Researcher: This site mixes oily side chains with charged and polar ones, so a binder has to bury hydrocarbon without stranding groups that prefer water. How does a nanobody manage that on a BON domain-containing protein from Pirellulaceae?

The target sequence is: MTDGKNQNGSQETLHAKVERIVHKFGFDNVCVSSIKAGHVEMTGTVSNINDRALIVAIARTTPGVQQFSIEIKIEND

The starting nanobody is: QVQLQESGGGLVQPGGSLRLSCAASGLTYSILLMSWYRQAPGKERELVATTTGDGSFTQYADSVKGRFTISRDNAKNTVSLQMNSLKPEDTAVYYCNLDLDRGYGVAEYWGQGTQVTVSS

Structure prediction before any mutation:
């Protein structure tokens, strides 16, 4: 059986949604996990401070994120 | 010590305009993100507009696209929200929000809010 269970039971978890959006913007070296309900942690690396700012923007613009923690290093840092 | 003070709220007729302003003081870290949120009575607080400190990314809630414009004056540490074509459903308390860069982490700060009332 494939992973085809969807719809009523297919609401994407908050951390998975945030991670998908982050990866869609090209930040494939950023991982997102759940700390608790409404609270995600984002870790990994990006190339510059502006990329880290965009990751914060993604967290702020994703419905359901009430709080987040960021541990993201700049690669050339 | 970081303080955010909103201004520019008020009562306006449908179709009117207001410009909100948020002045930041006491900043000790670089600004990552500047945002406006709003909360209408009986509703959850919602993001209205956000922009990165350098302006390279800006996003608006669907309900305000084409009507609201977020802007920054980094020399004065001020963020503004130009609100045009106002509708009764825009009635809310509007809050300024900053995310500051603490190296690996982020510090978040909120203003006190300014009331916007759109009524005929």
């Amino acid at each position: 059986m494939t992973d085809g269970k969807n719809q009523n039971g297919s609401q994407e978890t908050l951390h998975a949604k945030v991670e998908r959006i982050v990866h869609k913007f090209g930040f494939d070296n950023v991982c997102v996990s759940s700390i608790k309900a409404g609270h995600v942690e984002m870790t990994g690396t990006v190339s510059n401070i502006n990329d880290r700012a965009l990751i914060v923007a993604i967290a702020r613009t994703t419905p359901g994120v009430q709080q987040f923690s960021i541990e993201i290093k700049i690669e050339n840092d | 010590q970081v303080q955010l003070q909103e201004s520019g709220g008020g009562l306006v007729q449908p179709g009117g305009s207001l410009r909100l302003s948020c002045a930041a003081s006491g900043l000790t870290y670089s600004i990552l993100l500047m945002s406006w949120y709003r909360q209408a009575p009986g509703k959850e607080r919602e993001l209205v507009a956000t922009t990165t400190g350098d302006g390279s990314f800006t996003q608006y809630a669907d309900s305000v696209k084409g009507r609201f414009t977020i802007s920054r004056d980094n020399a004065k540490n001020t963020v503004s929200l130009q609100m045009n074509s106002l509708k009764p459903e825009d009635t809310a308390v509007y809050y300024c929000n900053l995310d500051l860069d603490r190296g690996y982490g982020v510090a978040e700060y909120w203003g006190q809010g300014t009331q916007v009332t759109v009524s005929s």

Modeller: Every structure and binding outcome here is computed, not measured. Numbering is sequential along each chain, with no antibody scheme. Swaps are always in the binder, and each step is compared with the working design, the best so far.

Researcher: Does serine in place of Gly53, in CDR2, weaken the binder's hold?

Modeller: No, the predicted hold becomes firmer. The starting design has no reliable pose, and Ser53 makes no consistent contact with the target, so contacts don't explain the gain. Serine may restrain the loop more than glycine does. It joins the working design.

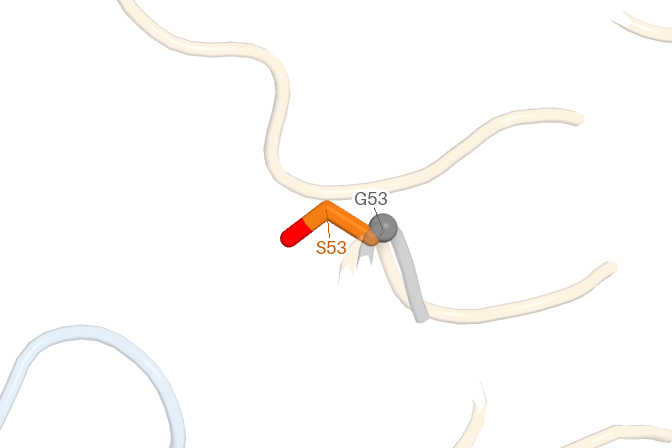
Serine in place of Gly53, with no target residue near enough to draw; close-ups show old side chains in gray, new ones in orange and target residues in blue. In every panel, a dashed line is a polar contact in that particular model; some don't hold up in repeat predictions, and the text doesn't count them.

Researcher: If the working design acquires alanine in place of Phe57, in CDR2, which way does binding move?

Modeller: Sharply downward, most likely. The phenyl ring rests against the target's helical Leu54 and Ala57, and with alanine no dependable pose emerges. A methyl group probably covers too little of that oily patch. Phe57 stays.

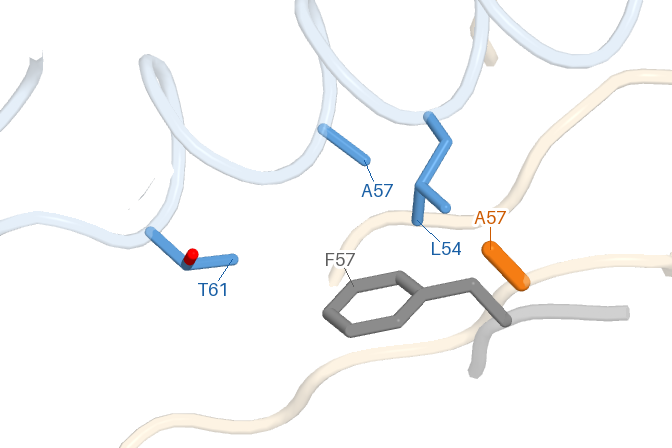
Alanine in place of Phe57, beside target Leu54, Ala57 and Thr61.

Researcher: Comment on whether leucine in place of Asp101, in CDR3, favours binding.

Modeller: It disfavours predicted binding. Aspartate touches target Ile49 and forms a salt bridge with target Arg52. Leucine lies against both but offers the arginine no polar partner, which plausibly explains the loss. Asp101 remains.

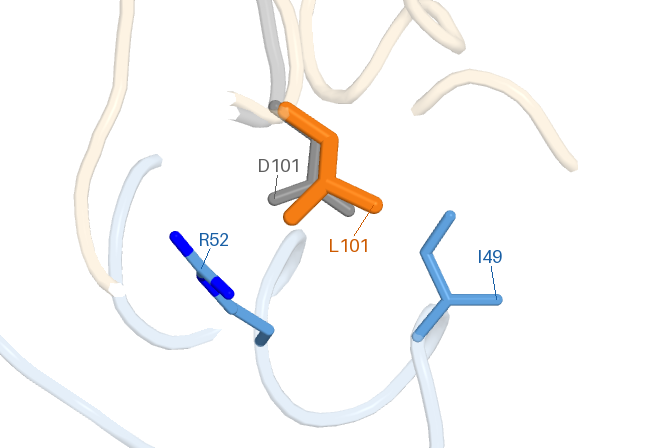
Leucine in place of Asp101, beside target Ile49 and Arg52.

Researcher: Does valine in place of Leu33, in CDR1, loosen the hold?

Modeller: No, the modelled hold becomes much firmer. Leucine meets target Val56, Ala57 and Arg60, while valine sits on Ala53, Val56 and Ala57. Binder Tyr37 now reaches target Arg60, and binder Thr50 reaches target Thr61. The shorter side chain seems to let the helix settle closer. Val33 is carried forward.

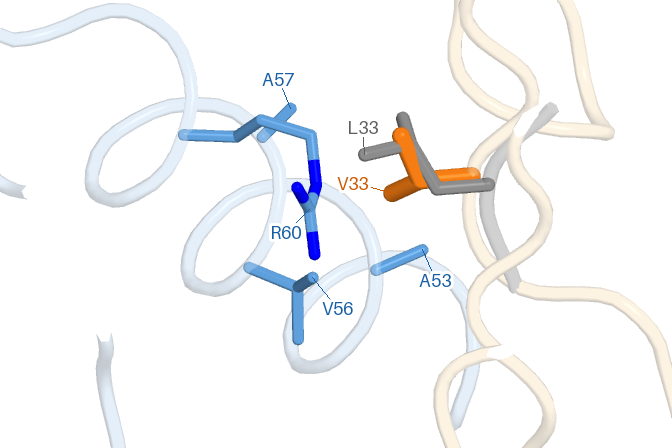
Valine in place of Leu33, beside target Ala53, Val56, Ala57 and Arg60.

Researcher: Suppose we have phenylalanine in place of Asp101. Where does binding go?

Modeller: Far down, the prediction says. The ring contacts target Ile49 and Arg52, but the salt bridge disappears, and binder Tyr37 stops packing against target Arg60. Aromatic rings can pair with arginine, yet here that appears a poor substitute for a carboxylate. The swap is dropped.

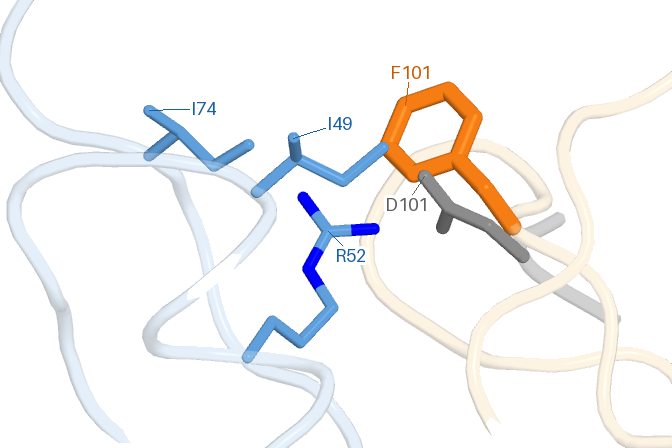
Phenylalanine in place of Asp101, beside target Ile49, Arg52 and Ile74.

Researcher: Does arginine in place of Asp101 favour or disfavour binding?

Modeller: It strongly disfavours computed binding. The salt bridge to target Arg52 gives way to two positive charges close together, and the pose shifts. Repulsion is the likely cause. The working design is unchanged.

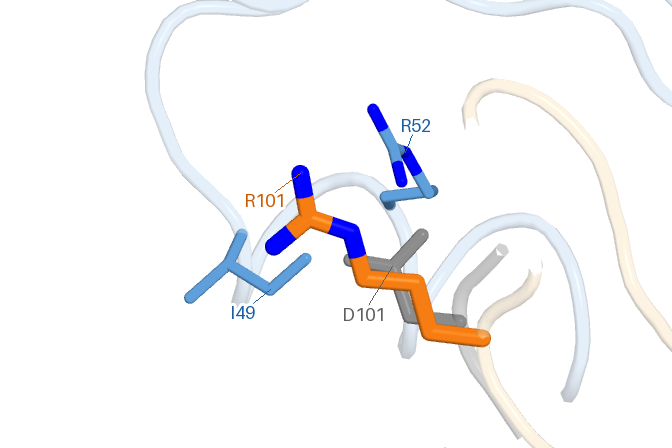
Arginine in place of Asp101, beside target Ile49 and Arg52.

Researcher: Is the hold reduced by aspartate in place of Leu32, in CDR1?

Modeller: Yes, greatly, as predicted binding goes. Leucine covers target Ile49 and Ala53, whereas the aspartate variant finds no convincing pose. Burying a charge against hydrocarbon costs it its water, which may be the trouble. Leu32 stays.

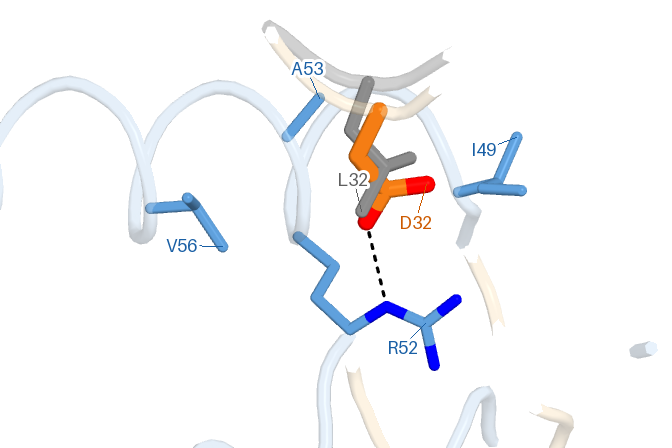
Aspartate in place of Leu32, beside target Ile49, Arg52, Ala53 and Val56.

Researcher: With threonine in place of both Leu32 and CDR3's Gly105, which way does binding move?

Modeller: Steeply downward, most likely. Thr32 only grazes target Ile49 and Ala53, and Thr105, like glycine, hardly reaches target Ile70. Binder Tyr37 and Asp54 lose their packing on target Arg60 and Asn50, respectively, and binder Gln59 loses its hydrogen bond to target Thr61. Thinner cover at position 32 is a plausible cause, but the swaps aren't separated. Neither is kept.

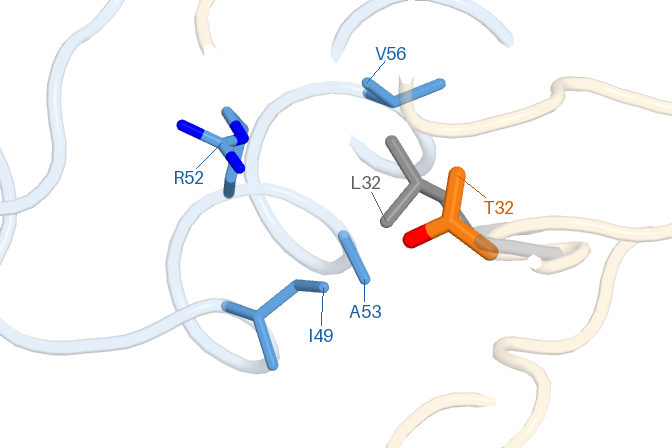
Threonine in place of Leu32, beside target Ile49, Arg52, Ala53 and Val56.

Researcher: Comment on tryptophan in place of both Leu32 and CDR3's Asn97.

Modeller: The pair heavily disfavours predicted binding. Before, Leu32 fits against target Ile49 and Ala53, and Asn97 just brushes target Arg60. Afterwards there is no trustworthy pose. Either large ring could crowd the helix, and both are discarded.

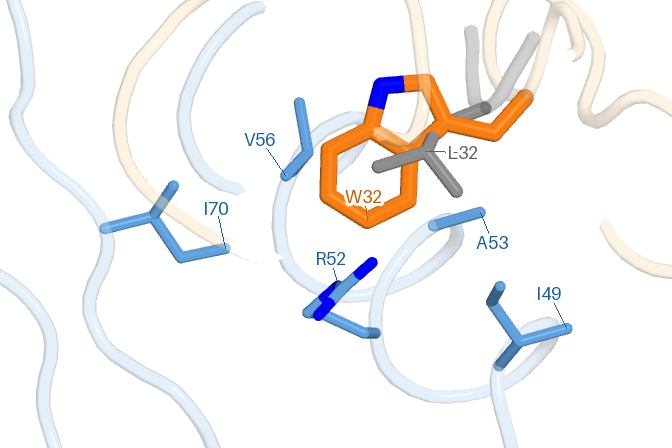
Tryptophan in place of Leu32, beside target Ile49, Arg52, Ala53, Val56 and Ile70.

Researcher: Does phenylalanine in place of Val33 weaken the hold?

Modeller: Yes, the expected hold is far weaker. Valine nestles among target Ala53, Val56 and Ala57, while phenylalanine yields no settled pose. Since leucine also fares worse than valine, the space looks too tight for large side chains. Val33 remains.

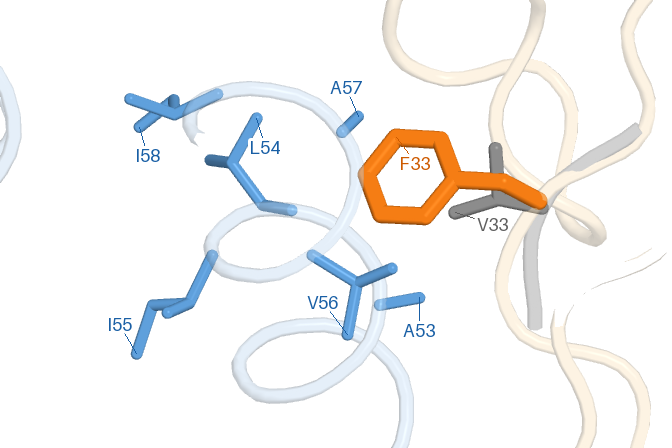
Phenylalanine in place of Val33, laid onto the earlier design's pose, near target Ala53, Val56 and Ala57.

Researcher: If the working design takes isoleucine in place of Thr50, in CDR2, where does binding go?

Modeller: Probably nowhere; it stays about flat. Threonine touches target Thr61, and isoleucine adds Ala57 and Arg60. Binder Phe57 gains packing on target Thr61, and binder Glu108 on target Arg60. However, binder Tyr37 loses its packing on that arginine, and Gln59 its hydrogen bond to that threonine. The changes seem to cancel, so Thr50 stays.

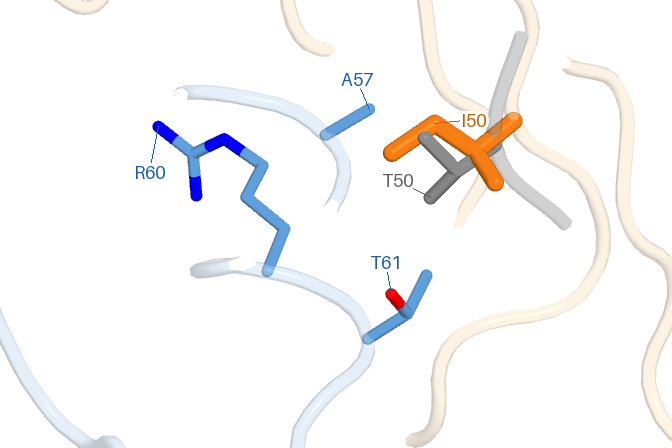
Isoleucine in place of Thr50, beside target Ala57, Arg60 and Thr61.

Researcher: Does valine in place of Asp101 help or hinder binding?

Modeller: It hinders modelled binding. Valine lies against target Arg52 and Ala53, giving up the salt bridge and the Ile49 contact. Binder Phe57 picks up target Thr61, but binder Gln59 loses its packing there, and Leu32 comes off target Ile49. Again, hydrocarbon seems a poor partner for Arg52. The swap is set aside.

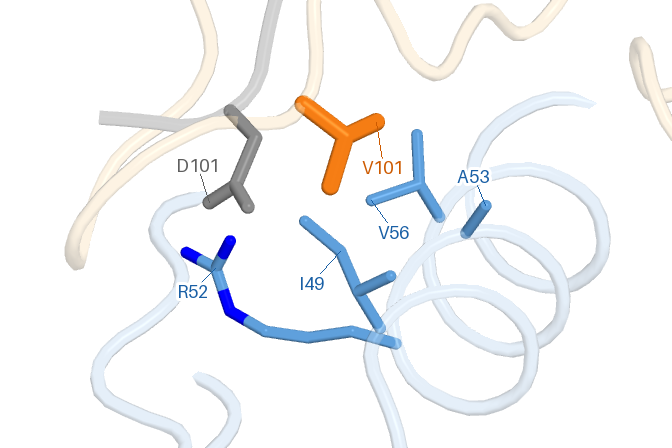
Valine in place of Asp101, beside target Ile49, Arg52, Ala53 and Val56.

Researcher: Do glycine in place of CDR1's Ser35 and tyrosine in place of Phe57 reduce the hold?

Modeller: Yes, the predicted hold is reduced. Tyrosine keeps the ring's contacts with target Phe25, Leu54 and Ala57 and adds a hydrogen bond to Thr61. Glycine loses serine's faint touch on target Arg60. Binder Glu108 gains packing on that arginine, but binder Tyr37 loses both its packing and its hydrogen bond there, and Val33 leaves target Ala53. Those losses may outweigh the gains. Either swap could be responsible, and neither is kept.

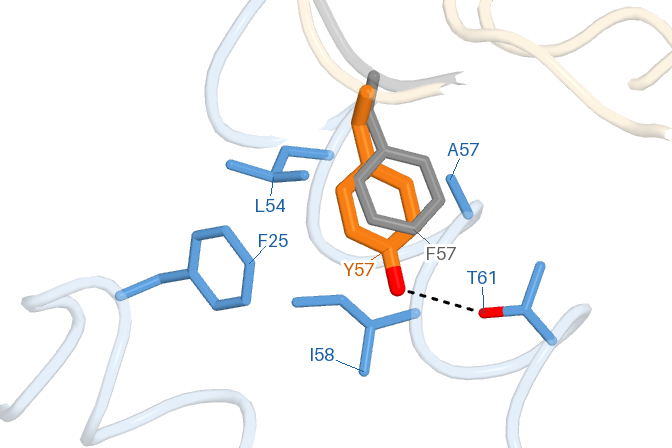
Tyrosine in place of Phe57, beside target Phe25, Leu54, Ala57, Ile58 and Thr61.

Researcher: Imagine isoleucine in place of Val33 and serine in place of CDR3's Asp99. Which way does binding move?

Modeller: A long way down, most likely. Val33 fits against the helix, and Asp99 touches target Val56 while forming a salt bridge with target Arg60. The variant has no reliable pose. Extra bulk, the missing charge or both could explain it. The working design stands.

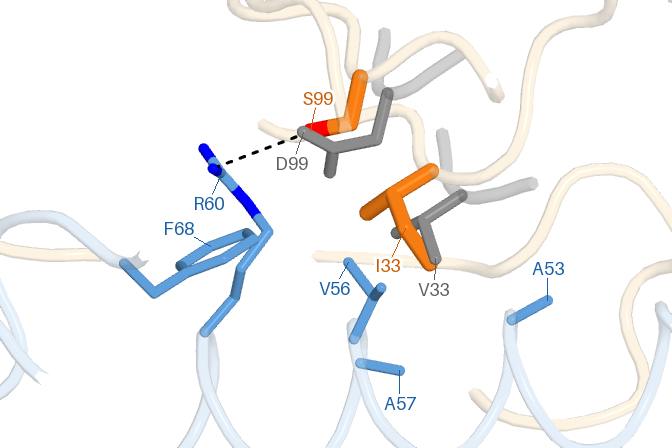
Isoleucine in place of Val33 and serine in place of Asp99, beside target Ala53, Val56, Ala57, Arg60 and Phe68.

Researcher: Comment on asparagine in place of CDR2's Asp54, together with serine in place of Asp101.

Modeller: They favour predicted binding. Asn54 still rests on target Asn50, without aspartate's hydrogen bond. Ser101 trades the salt bridge and the Ile49 contact for a hydrogen bond to target Arg52, and binder Leu32 now packs against that arginine too. A small polar partner may be all Arg52 needs, though neither swap can take the credit alone. Both enter the working design.

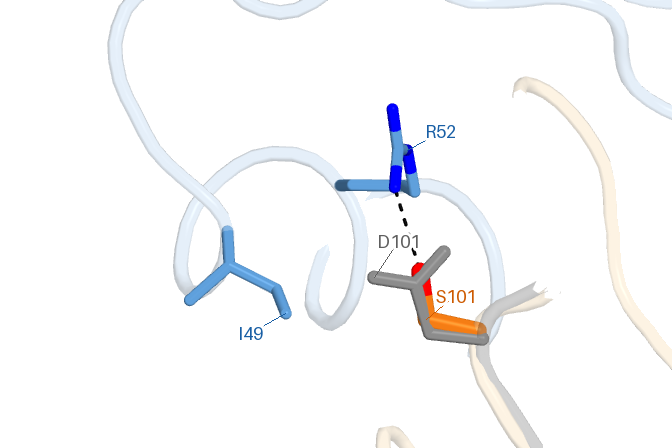
Serine in place of Asp101, beside target Ile49 and Arg52.

Researcher: Is the hold weakened by valine in place of Asn54 and glutamate in place of Asp99?

Modeller: Yes, the computed hold is much weaker. Val54 still meets target Asn50, and Glu99 keeps both the contact with target Val56 and the salt bridge to Arg60. The contacts leave this drop unexplained. Both swaps are dropped.

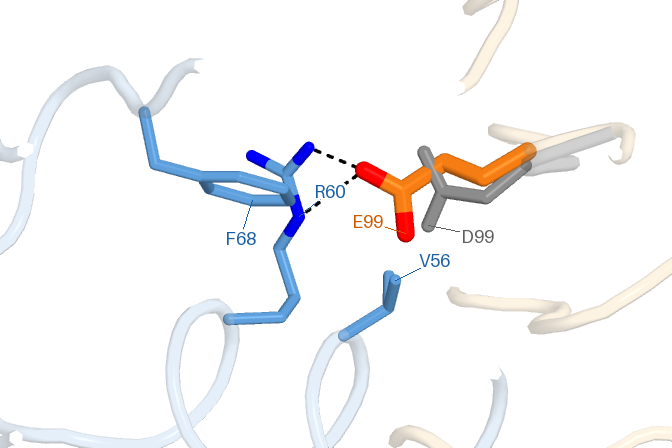
Glutamate in place of Asp99, beside target Val56, Arg60 and Phe68.

Researcher: Given tyrosine in place of Leu32, where does binding go?

Modeller: Sharply downward, in the prediction. Leucine touches target Ile49, Arg52 and Ala53, but tyrosine makes no lasting contact. Binder Ile31 moves onto target Ile49 and Asn50, and binder Phe57 reaches target Ile58. Meanwhile, binder Thr52 leaves target Ala53, and Gln59 loses its hydrogen bond to target Thr61. The ring apparently cannot use leucine's space, so Leu32 stays.

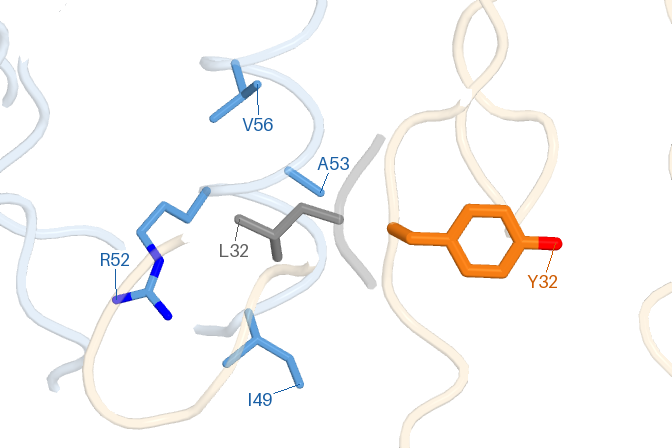
Tyrosine in place of Leu32, beside target Ile49, Arg52, Ala53 and Val56.

Researcher: Do valine in place of Phe57 and aspartate in place of CDR3's Glu108 favour or disfavour binding?

Modeller: They strongly disfavour predicted binding. Val57 keeps only target Leu54, losing Phe25 and Ala57, and binder Thr50 comes away from target Thr61. Asp108 preserves glutamate's salt bridge to target Arg60. Losing the ring is the likelier cause, given the alanine result, but this step doesn't isolate it. Neither swap is kept.

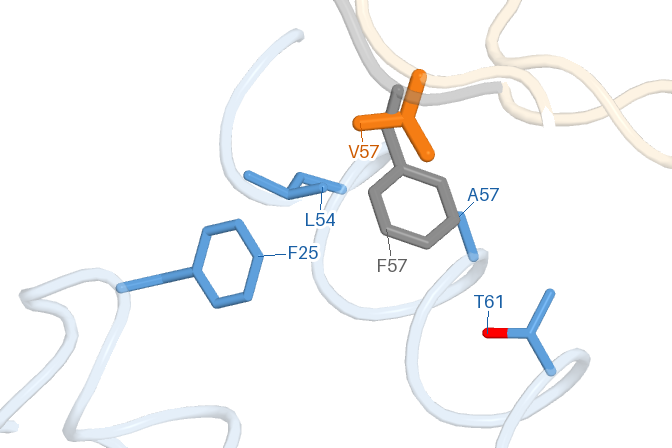
Valine in place of Phe57, beside target Phe25, Leu54, Ala57 and Thr61.

Researcher: Which design is best overall?

Modeller: The one carrying Val33, Ser53, Asn54 and Ser101. Its predicted binding is far better than the start's, and its modelled interface is confident.

Its sequence is: QVQLQESGGGLVQPGGSLRLSCAASGLTYSILVMSWYRQAPGKERELVATTTSNGSFTQYADSVKGRFTISRDNAKNTVSLQMNSLKPEDTAVYYCNLDLSRGYGVAEYWGQGTQVTVSS

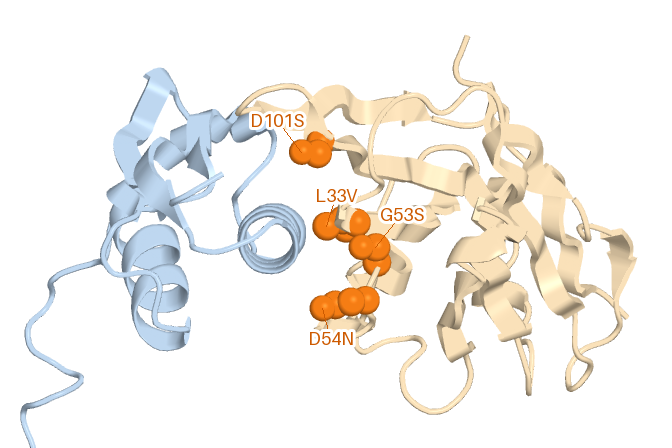
The final complex, with the target pale blue, the binder pale orange and side chains that differ from the start as orange spheres.

Researcher: What does this target want from a binder?

Modeller: The predictions favour closely fitted hydrophobic side chains along its helix: binder Leu32 on target Ile49, Arg52 and Ala53, a compact Val33 on target Ala53, Val56 and Ala57, and the Phe57 ring over target Phe25, Leu54 and Ala57.

They also favour polar partners for its arginines. Target Arg52 takes hydrogen bonds from binder Ser101 and the Gly103 backbone. Target Arg60 pairs with binder Asp99 and Glu108 and hydrogen-bonds to Tyr37. Beyond these, binder Gln59 hydrogen-bonds to target Thr61, while binder Tyr104 and Val106 lie along the target strand from Ile70 to Lys73, with a backbone hydrogen bond between Tyr104 and Ile72. No step swaps those three binder residues, so their roles rest on the modelled structure.

The predictions argue against an acid or a large ring at binder position 32, bulk at 33, a small side chain at 57, and an oily or positive one at 101. An added contact is no sure gain when neighbouring ones are lost with it.